Designing a minibinder against RimM

The target is ribosome maturation factor RimM from Clostridium novyi.

Target sequence: MEQFLAVGKIINTHGIKGEIKVMPSTDNVERFKELNEAYIDGNIVEIEGCKFQPGKVILKIKGIDSIEDAQRLKNKYIKVSRENAATLDEDCYYEADIVGCTVYDENEKQLGNIDEIIHTGSNDVYWIKGPNELLIPAIKSVIVDIDVNNKKIIIKPLEVWQ

Starting binder sequence: SLSEEEVKRVLTRFAARTLRFAVRAGRISEEEARRIGRRWARANRREPTLPFVRANGSYIFIPINPEESERFIRRLARLLDRLR

Structure prediction before any mutation:
């Protein structure tokens, strides 16, 4: 089954001709130039062009030609097929690669599995299901290592989180 | 459908539990917990917000996407009910 991966969030309109401002989920924003299509609310859309601002991407989507049209897309996620996502930065992790990972602390104690990712626009929050349920912010001071190939995540010991 | 009041009540329960745990774990003092709680309350009035306290006593506030919050808030409420 083909999975779709969120690559950014539409945070605002841009200009009056239907462009949208996107907060990317990856540091490698230049790869947005390679996208010809994406999905919004499960509907395929054609990307006609992109421009860059510091930390942001401005997209033009075919058929979205007014500020009113663009405003209806605000707060929605832009997703791509896994195939198209393969061109993204190595330091980025896709939701489909994180959900289901087994979580350990640095002492090799198994804590549970990632059940859900809560997207916040800044840092994601991982919901871990196990003997005790845990919510952790997905930040470097909490996440020690992510190994998507082995479906394994290492975090700081449990006394950090409850 | 969750009201704004219900969302804030659930997040207040989460925040109270988070701060209480941080004090019991020795991460912050009672006075620091009150200060963080006041900062959190101000942030949460603007938008639904999750607080976390690291082992070193520093805090992180993560705002929640309001359009995608209902499922999460209901799930969080059920968790908090179990943890009493």
């Amino acid at each position: 089954m083909e999975q779709f991966l969120a690559v950014g969030k539409i945070i605002n309109t841009h200009g009056i001709k239907g462009e949208i401002k996107v907060m990317p989920s990856t540091d490698n924003v230049e790869r947005f130039k390679e996208l010809n299509e994406a999905y919004i609310d499960g509907n395929i859309v054609e990307i006609e062009g992109c421009k860059f601002q510091p930390g942001k991407v401005i997209l033009k989507i075919k058929g979205i030609d007014s500020i009113e049209d663009a405003q209806r897309l605000k707060n929605k996620y832009i997703k791509v097929s896994r195939e198209n996502a393969a061109t993204l930065d190595e330091d980025c992790y896709y939701e489909a690669d994180i959900v289901g990972c087994t979580v350990y602390d640095e002492n090799e104690k198994q804590l549970g599995n990632i059940d859900e990712i809560i997207h916040t626009g800044s840092n994601d929050v991982y919901w871990i299901k196990g003997p005790n349920e845990l919510l952790i912010p997905a930040i470097k001071s909490v996440i020690v290592d992510i190994d998507v190939n082995n479906k394994k995540i290492i975090i700081k010991p449990l006394e950090v989180w409850q | 459908s969750l009201s704004e009041e219900e969302v804030k009540r659930v997040l207040t329960r989460f925040a109270a539990r988070t701060l209480r745990f941080a004090v019991r774990a020795g991460r912050i003092s009672e006075e620091e917990a009150r200060r963080i709680g006041r900062r959190w309350a101000r942030a949460n009035r603007r938008e639904p917000t999750l607080p976390f306290v690291r082992a070193n006593g520093s805090y992180i506030f993560i705002p929640i996407n309001p359009e995608e919050s209902e499922r999460f808030i209901r799930r969080l409420a059920r968790l908090l009910d179990r943890l009493r």

Every structure here, and the effect of every mutation, comes from computer prediction rather than measurement.

1. We begin by changing the binder's arginine 75 to lysine, in helix 3. The arginine forms salt bridges with the target's Asp115, Glu116 and Glu133, lies against Trp127, and sits near the like-charged Lys129. The predicted effect is neutral, so the starting design remains our baseline, the best design so far. Lysine keeps Asp115, Glu116 and Trp127 but leaves both Glu133 and Lys129, so a lost attraction may offset a relieved repulsion.

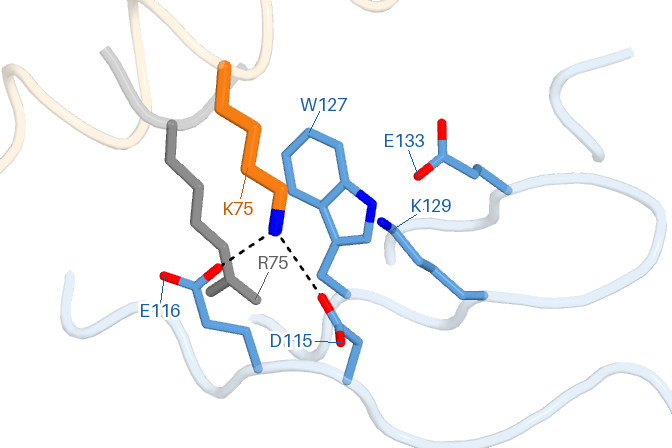
Arginine 75 to lysine, with the old side chain gray, the new one orange, and target Asp115, Glu116, Trp127, Lys129 and Glu133 blue. Here and below, any dashes link polar atoms that lie close in one sampled model; only those that persist from model to model count as bonds in the text.

2. In the same helix, we take serine 69 to asparagine. The serine has no lasting contact with the target. This variant is a far better predicted binder and becomes the baseline. Asparagine hydrogen-bonds to the backbone of target His119, and the backbone of binder Pro63 gains a hydrogen bond to target Thr120. The longer amide probably reaches a loop that serine cannot, helping to seat the nearby binder strand.

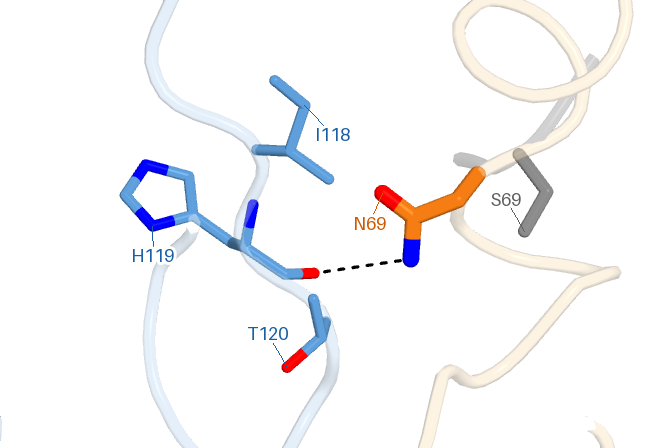
Serine 69 to asparagine, beside target Ile118, His119 and Thr120.

3. Now we pair proline 63 to arginine, in strand 2, with arginine 82 to histidine, in helix 3. The proline's backbone hydrogen-bonds to target Thr120 and Ser122, while Arg82 forms a salt bridge with target Glu133. The variant scores level with the baseline, which stands. The backbone bonds survive, plausibly because they need no particular side chain. Histidine loses the bridge, though a new one between binder Arg27 and target Glu159 may compensate.

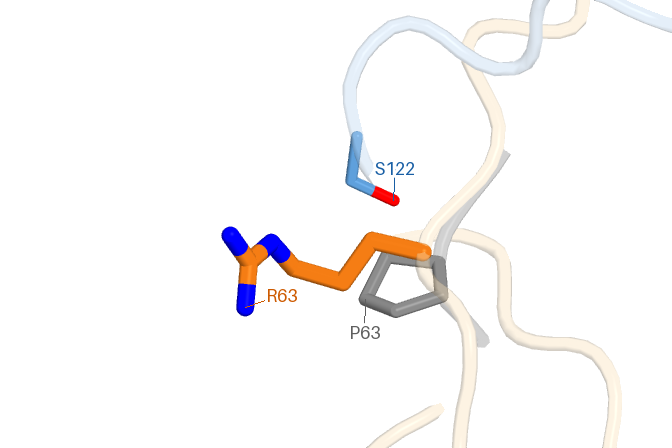
Proline 63 to arginine, beside target Ser122.

4. Consider leucine 79 to proline, in helix 3, where the leucine rests against target Trp127, Glu133 and Gln162. The predicted effect is strongly negative, and leucine stays. Proline holds no steady contact, the binder shifts, and binder Ile62 and Arg82 lose target Pro137 and Glu133, respectively. Proline lacks the backbone amide hydrogen that a helix relies on, so it probably distorts the helix as well as removing a hydrophobic contact.

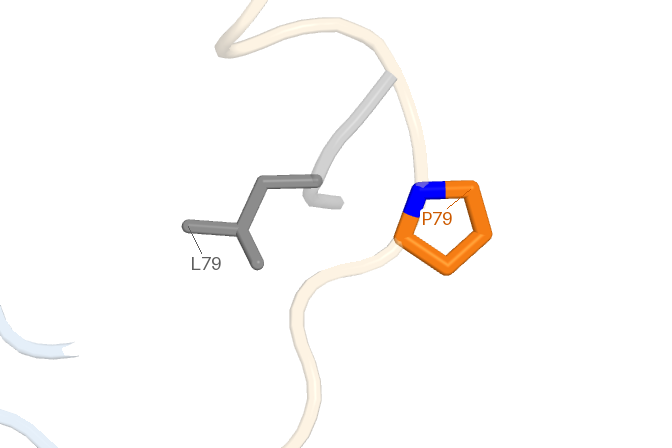
Leucine 79 to proline, with the old binder overlaid on the new pose.

5. This variant takes threonine 18 to glutamine, in helix 1, and arginine 54 to tyrosine, in strand 1. The threonine hydrogen-bonds to target Trp161, and the arginine to target Ser141. Together the mutations are expected to help, and both enter the baseline. Glutamine now lies against Trp161, tyrosine meets target Val142, and binder Phe21 picks up target Gln162. Packing may suit this region better than those hydrogen bonds, but we cannot credit either mutation alone.

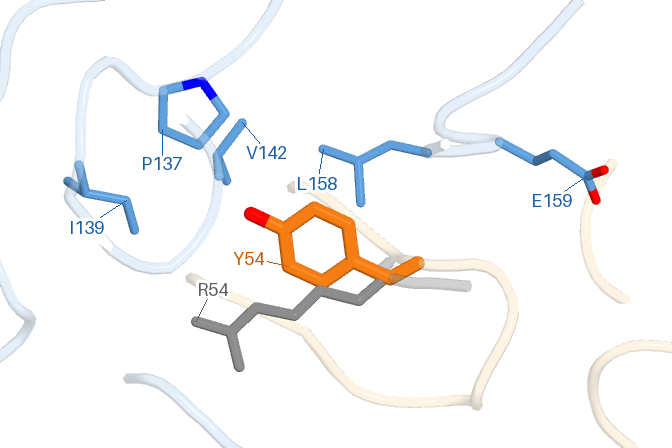
Arginine 54 to tyrosine, among target Pro137, Ile139, Val142, Leu158 and Glu159.

6. Next come proline 63 to serine and arginine 75 to lysine. The proline's backbone bonds to target Thr120 and Ser122, and the arginine engages target Asp115, Glu116 and Trp127. The variant scores below the baseline and is dropped. Lysine keeps those partners, but serine only grazes the loop. Binder Phe21 also loses target Gln162, while binder Phe14 gains target Leu135. Since lysine alone is neutral in variant 1, suspicion falls on serine, which may loosen the strand.

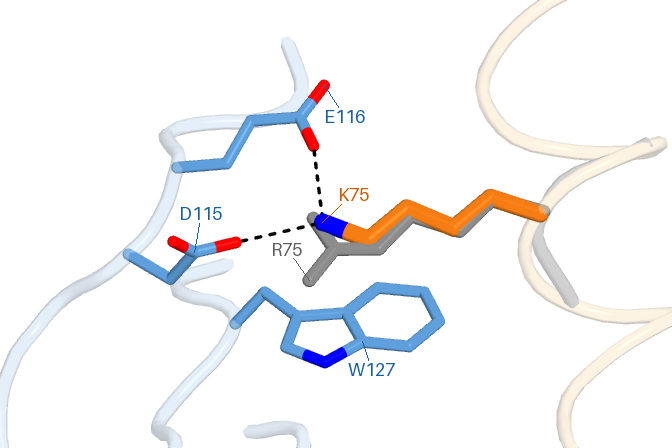
Arginine 75 to lysine, beside target Asp115, Glu116 and Trp127.

7. Here we change arginine 17 to phenylalanine, in helix 1, and isoleucine 64 to leucine, in the loop after strand 2. The arginine has no regular partner, and the isoleucine touches target Thr120. The pair is expected to enhance affinity and is carried forward. Phenylalanine settles against target Trp161, while leucine keeps Thr120. The binder shifts, so that its Ile60 gains target Pro137 and its Tyr54 leaves target Val142. The new aromatic pairing is a plausible cause, though this variant does not isolate it.

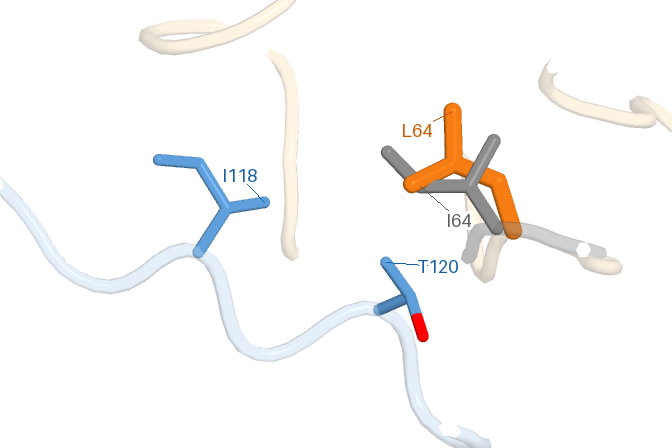
Isoleucine 64 to leucine, beside target Ile118 and Thr120.

8. We turn to alanine 55 to serine, in a loop, and isoleucine 62 to threonine, in strand 2. The alanine touches target Glu159 and shares a backbone hydrogen bond with it; the isoleucine nestles among target Thr120, Asn123 and Pro137. The result is a far poorer predicted binder, and we keep neither mutation. Serine only brushes Glu159 and Val160. Threonine retains Thr120 and hydrogen-bonds to Asn123 but loses Pro137. Both add hydroxyls where nonpolar packing may matter more.

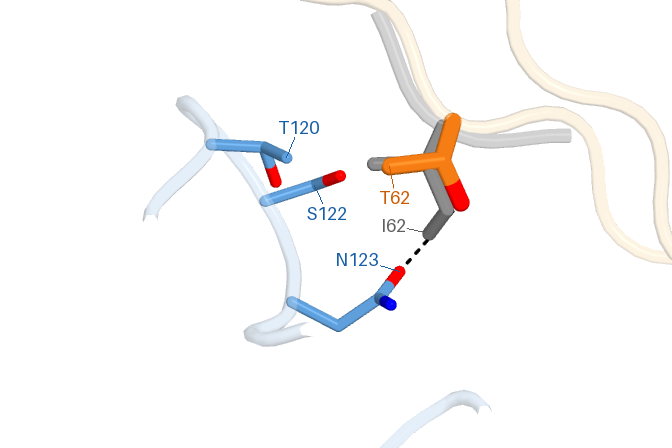
Isoleucine 62 to threonine, beside target Thr120, Ser122 and Asn123.

9. Within helix 1, we try phenylalanine 17 to histidine and alanine 25 to leucine. The phenylalanine leans on target Trp161, and the alanine just reaches target Glu159. Predicted binding is essentially unchanged, and the baseline holds. Both new residues reproduce the old contacts, suggesting that another flat ring can serve against the tryptophan and that position 25 is peripheral.

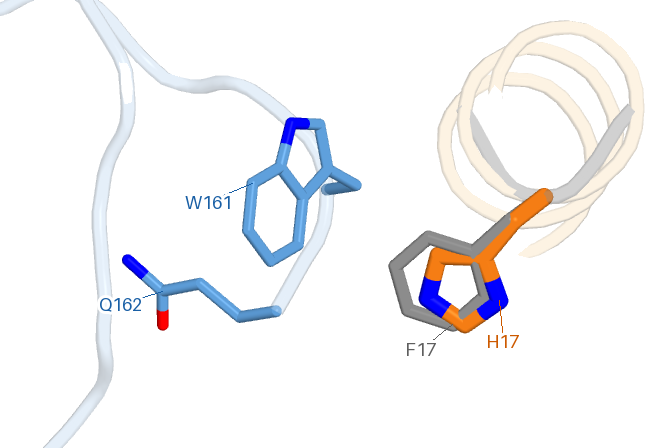
Phenylalanine 17 to histidine, beside target Trp161 and Gln162.

10. Now take glutamine 18 to leucine and leucine 64 to histidine. The old residues contact target Trp161 and Thr120, respectively. This variant scores far below the baseline and is discarded. The prediction cannot place the binder reliably, so we have no contacts to explain the drop and cannot say which mutation causes it.

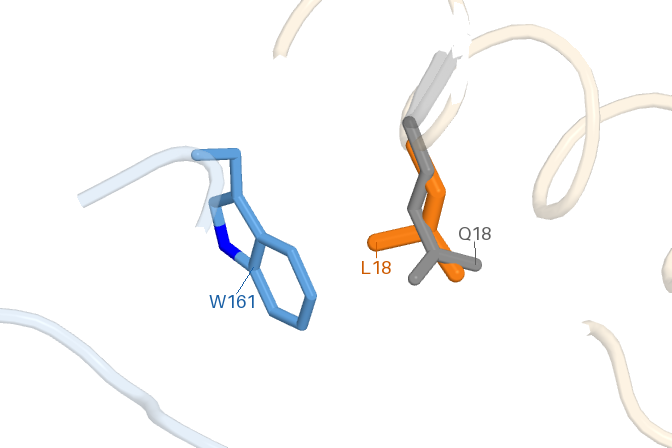
Glutamine 18 to leucine near target Trp161, with the variant overlaid on the earlier pose.

11. We next change phenylalanine 21 to valine, in helix 1, and tyrosine 54 to leucine. The phenylalanine lies against target Val160 and Trp161, and the tyrosine against target Leu158 and Val160. The predicted effect is positive, giving us a new baseline. Yet valine has no steady contact, and leucine only skims target Pro137, Ile139, Ser141, Val142 and Leu158. Binder Leu83 gains target Gln162, while binder Ala55 loses target Glu159. Smaller side chains may let the binder settle, but the contacts do not clearly explain the gain.

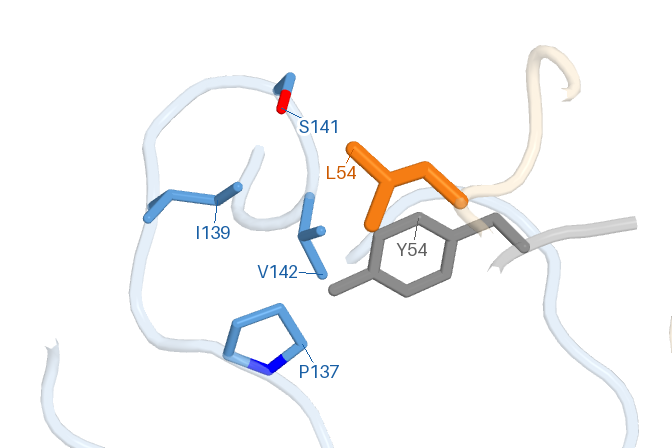
Tyrosine 54 to leucine, near target Pro137, Ile139, Ser141 and Val142.

12. This pair is isoleucine 62 to tryptophan and arginine 82 to alanine. The isoleucine touches target Thr120, Asn123 and Pro137, and the arginine pairs with target Glu133. The combination is expected to hurt and is left behind. Tryptophan trades Thr120 for target Val125, and alanine loses the salt bridge. Binder Asn69 also moves its hydrogen bond from the backbone of target His119 to that of Thr120. The bulky ring, the missing charge or both could be responsible.

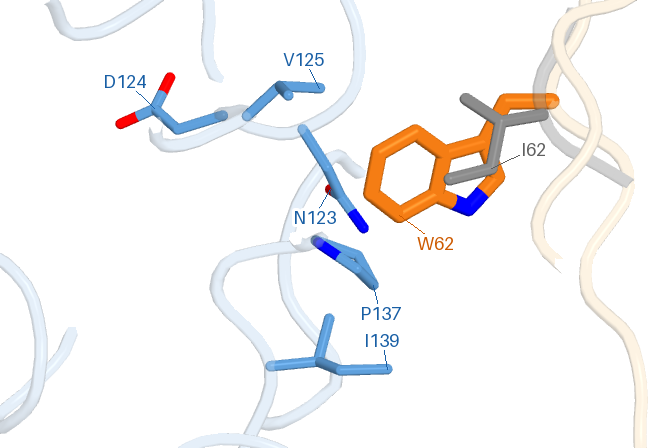
Isoleucine 62 to tryptophan, among target Asn123, Asp124, Val125, Pro137 and Ile139.

13. We combine phenylalanine 17 to arginine with alanine 55 to phenylalanine. The old ring contacts target Trp161, while the alanine lightly touches target Lys156, Pro157 and Leu158. These mutations are expected to reduce affinity, so the baseline stays. Arginine still meets Trp161 and the new ring reaches Lys156, but binder Asn69 loses its bond to target His119. That loss may outweigh packing gained elsewhere, such as binder Leu76 against target Trp127.

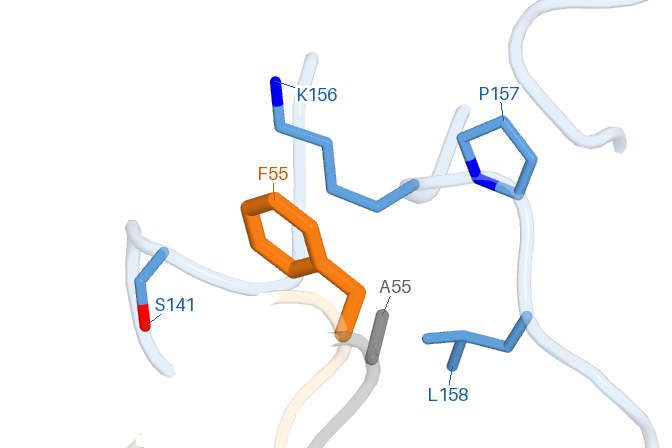
Alanine 55 to phenylalanine, near target Ser141, Lys156, Pro157 and Leu158.

14. Consider phenylalanine 52 to leucine, in strand 1, with arginine 75 to glutamate. The ring covers target Val125, Leu135, Ile136 and Pro137; the arginine bridges to target Asp115 and Glu116 and lies on Trp127. The predicted effect is sharply negative, and neither is kept. Leucine reaches only Val125 and Pro137. Glutamate retains Trp127 but loses the bridges and brings negative charge near Glu116. Thinner hydrophobic coverage and charge repulsion may both contribute.

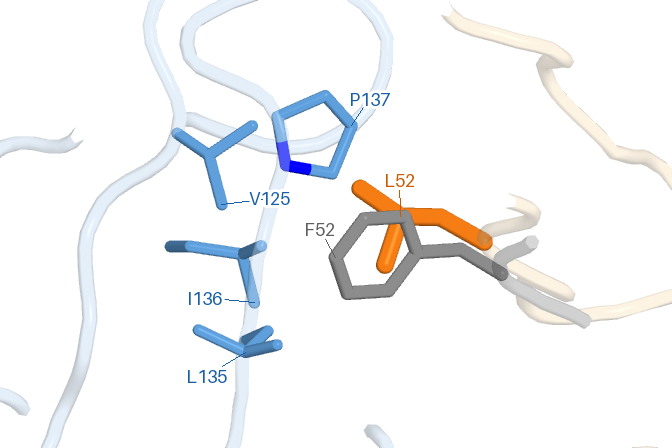
Phenylalanine 52 to leucine, beside target Val125, Leu135, Ile136 and Pro137.

15. Here proline 63 to serine comes with arginine 82 to tyrosine. In this baseline the proline touches target Tyr77 and bonds through its backbone to target Ser122, and the arginine bridges to target Glu133. The variant is a poorer predicted binder and is set aside. Serine keeps the backbone bond but loses Tyr77, and tyrosine finds no stable partner. Either loss could matter, although variant 3 tolerates losing that bridge and variant 6 also casts doubt on serine.

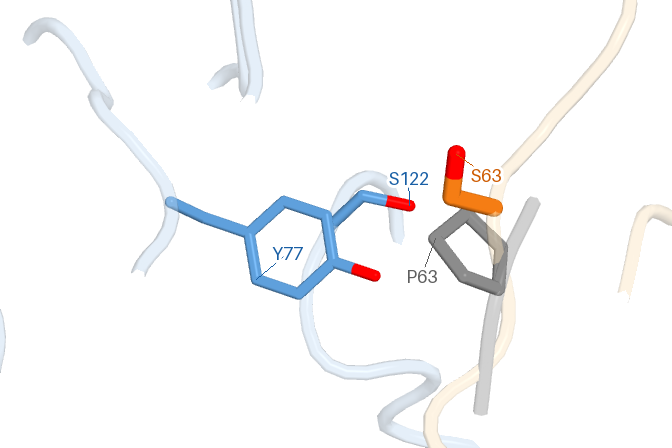
Proline 63 to serine, beside target Tyr77 and Ser122.

16. We pair arginine 46 to methionine, in helix 2, with arginine 75 to lysine. Arg46 grazes target Asn75, while Arg75 engages target Asp115, Glu116 and Trp127, close to Lys129. The variant scores about the same, leaving the baseline in place. Methionine only brushes target Lys9 and Ile11, and lysine preserves the bridges and the tryptophan contact. Position 75 appears to accept either positive side chain.

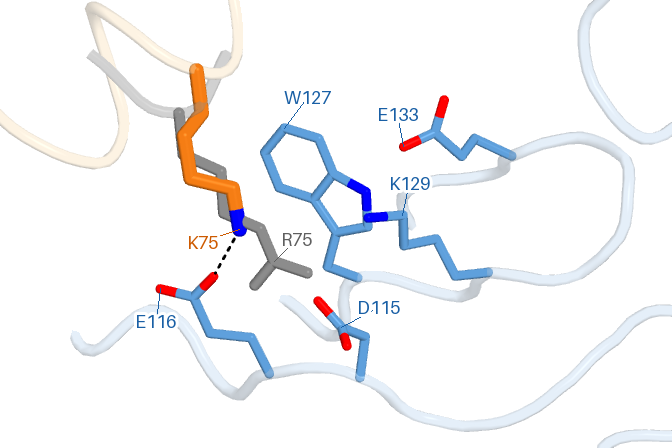
Arginine 75 to lysine, among target Asp115, Glu116, Trp127, Lys129 and Glu133.

17. Now we change arginine 27 to histidine, in a loop, and asparagine 69 to tyrosine. The arginine lightly contacts target Leu158, and the asparagine bonds to the backbone of target His119. The pair is expected to hurt and is not adopted. Histidine meets target Glu159, but tyrosine makes no lasting contact, and binder Pro63 and Leu64 lose target Ser122 and Thr120, respectively. Despite new contacts elsewhere, the likely cost is a loosened hold on that target loop.

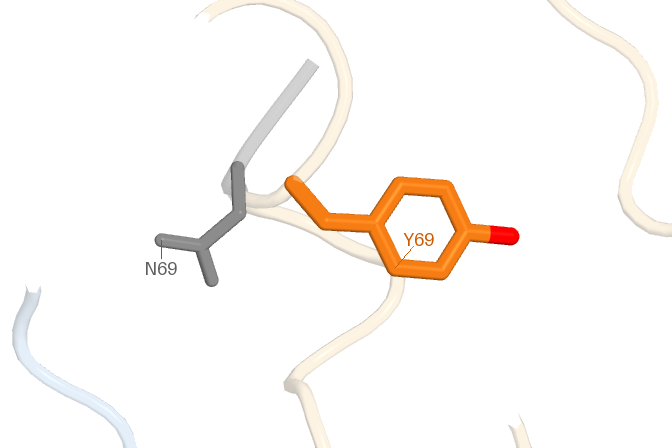
Asparagine 69 to tyrosine, with the old binder overlaid on the new pose.

The best design overall is variant 11, a far better predicted binder than the start, with a confidently modelled interface. It carries arginine 17 to phenylalanine, threonine 18 to glutamine, phenylalanine 21 to valine, arginine 54 to leucine, isoleucine 64 to leucine and serine 69 to asparagine.

Final binder sequence: SLSEEEVKRVLTRFAAFQLRVAVRAGRISEEEARRIGRRWARANRREPTLPFVLANGSYIFIPLNPEENERFIRRLARLLDRLR

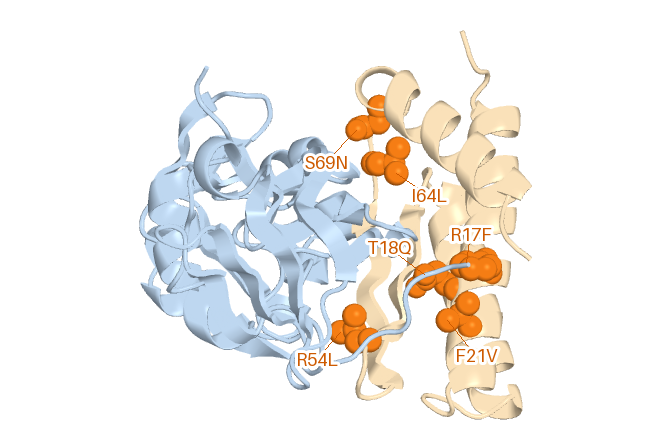
The final complex, with the target pale blue, the binder pale orange, and side chains that differ from the start as orange spheres.

So what does RimM want from a binder? The predictions most clearly favor asparagine at binder position 69, bonding to the backbone of target His119, since this is the only gain traced to a single mutation. Binder Pro63 and Leu64 hold the same target loop.

They also favor well-fitted hydrophobic side chains: binder Phe52 over target Val125, Leu135, Ile136 and Pro137, with binder Ile60 and Ile62 alongside. Binder Phe72 and Leu79 cover target Trp127, while binder Phe14, Phe17, Leu79 and Leu83 gather around target Trp161. Positions 21 and 54 do not appear to need large rings. Facing target Asp115 and Glu116, the predictions favor a positive charge at position 75, either arginine or lysine. Binder Glu47, Arg71 and Arg82 add salt bridges to target Lys9, Glu116 and Glu133, respectively. Positions 14, 47, 60, 71, 72 and 83 are never mutated, so their roles rest on modelled contacts alone.

The predictions disfavor proline at position 79 in helix 3. With less certainty, because these mutations come in pairs, they also disfavor negative charge at 75, leucine at 52, threonine or tryptophan at 62, serine at 63, tyrosine at 69, and leucine at 18 combined with histidine at 64.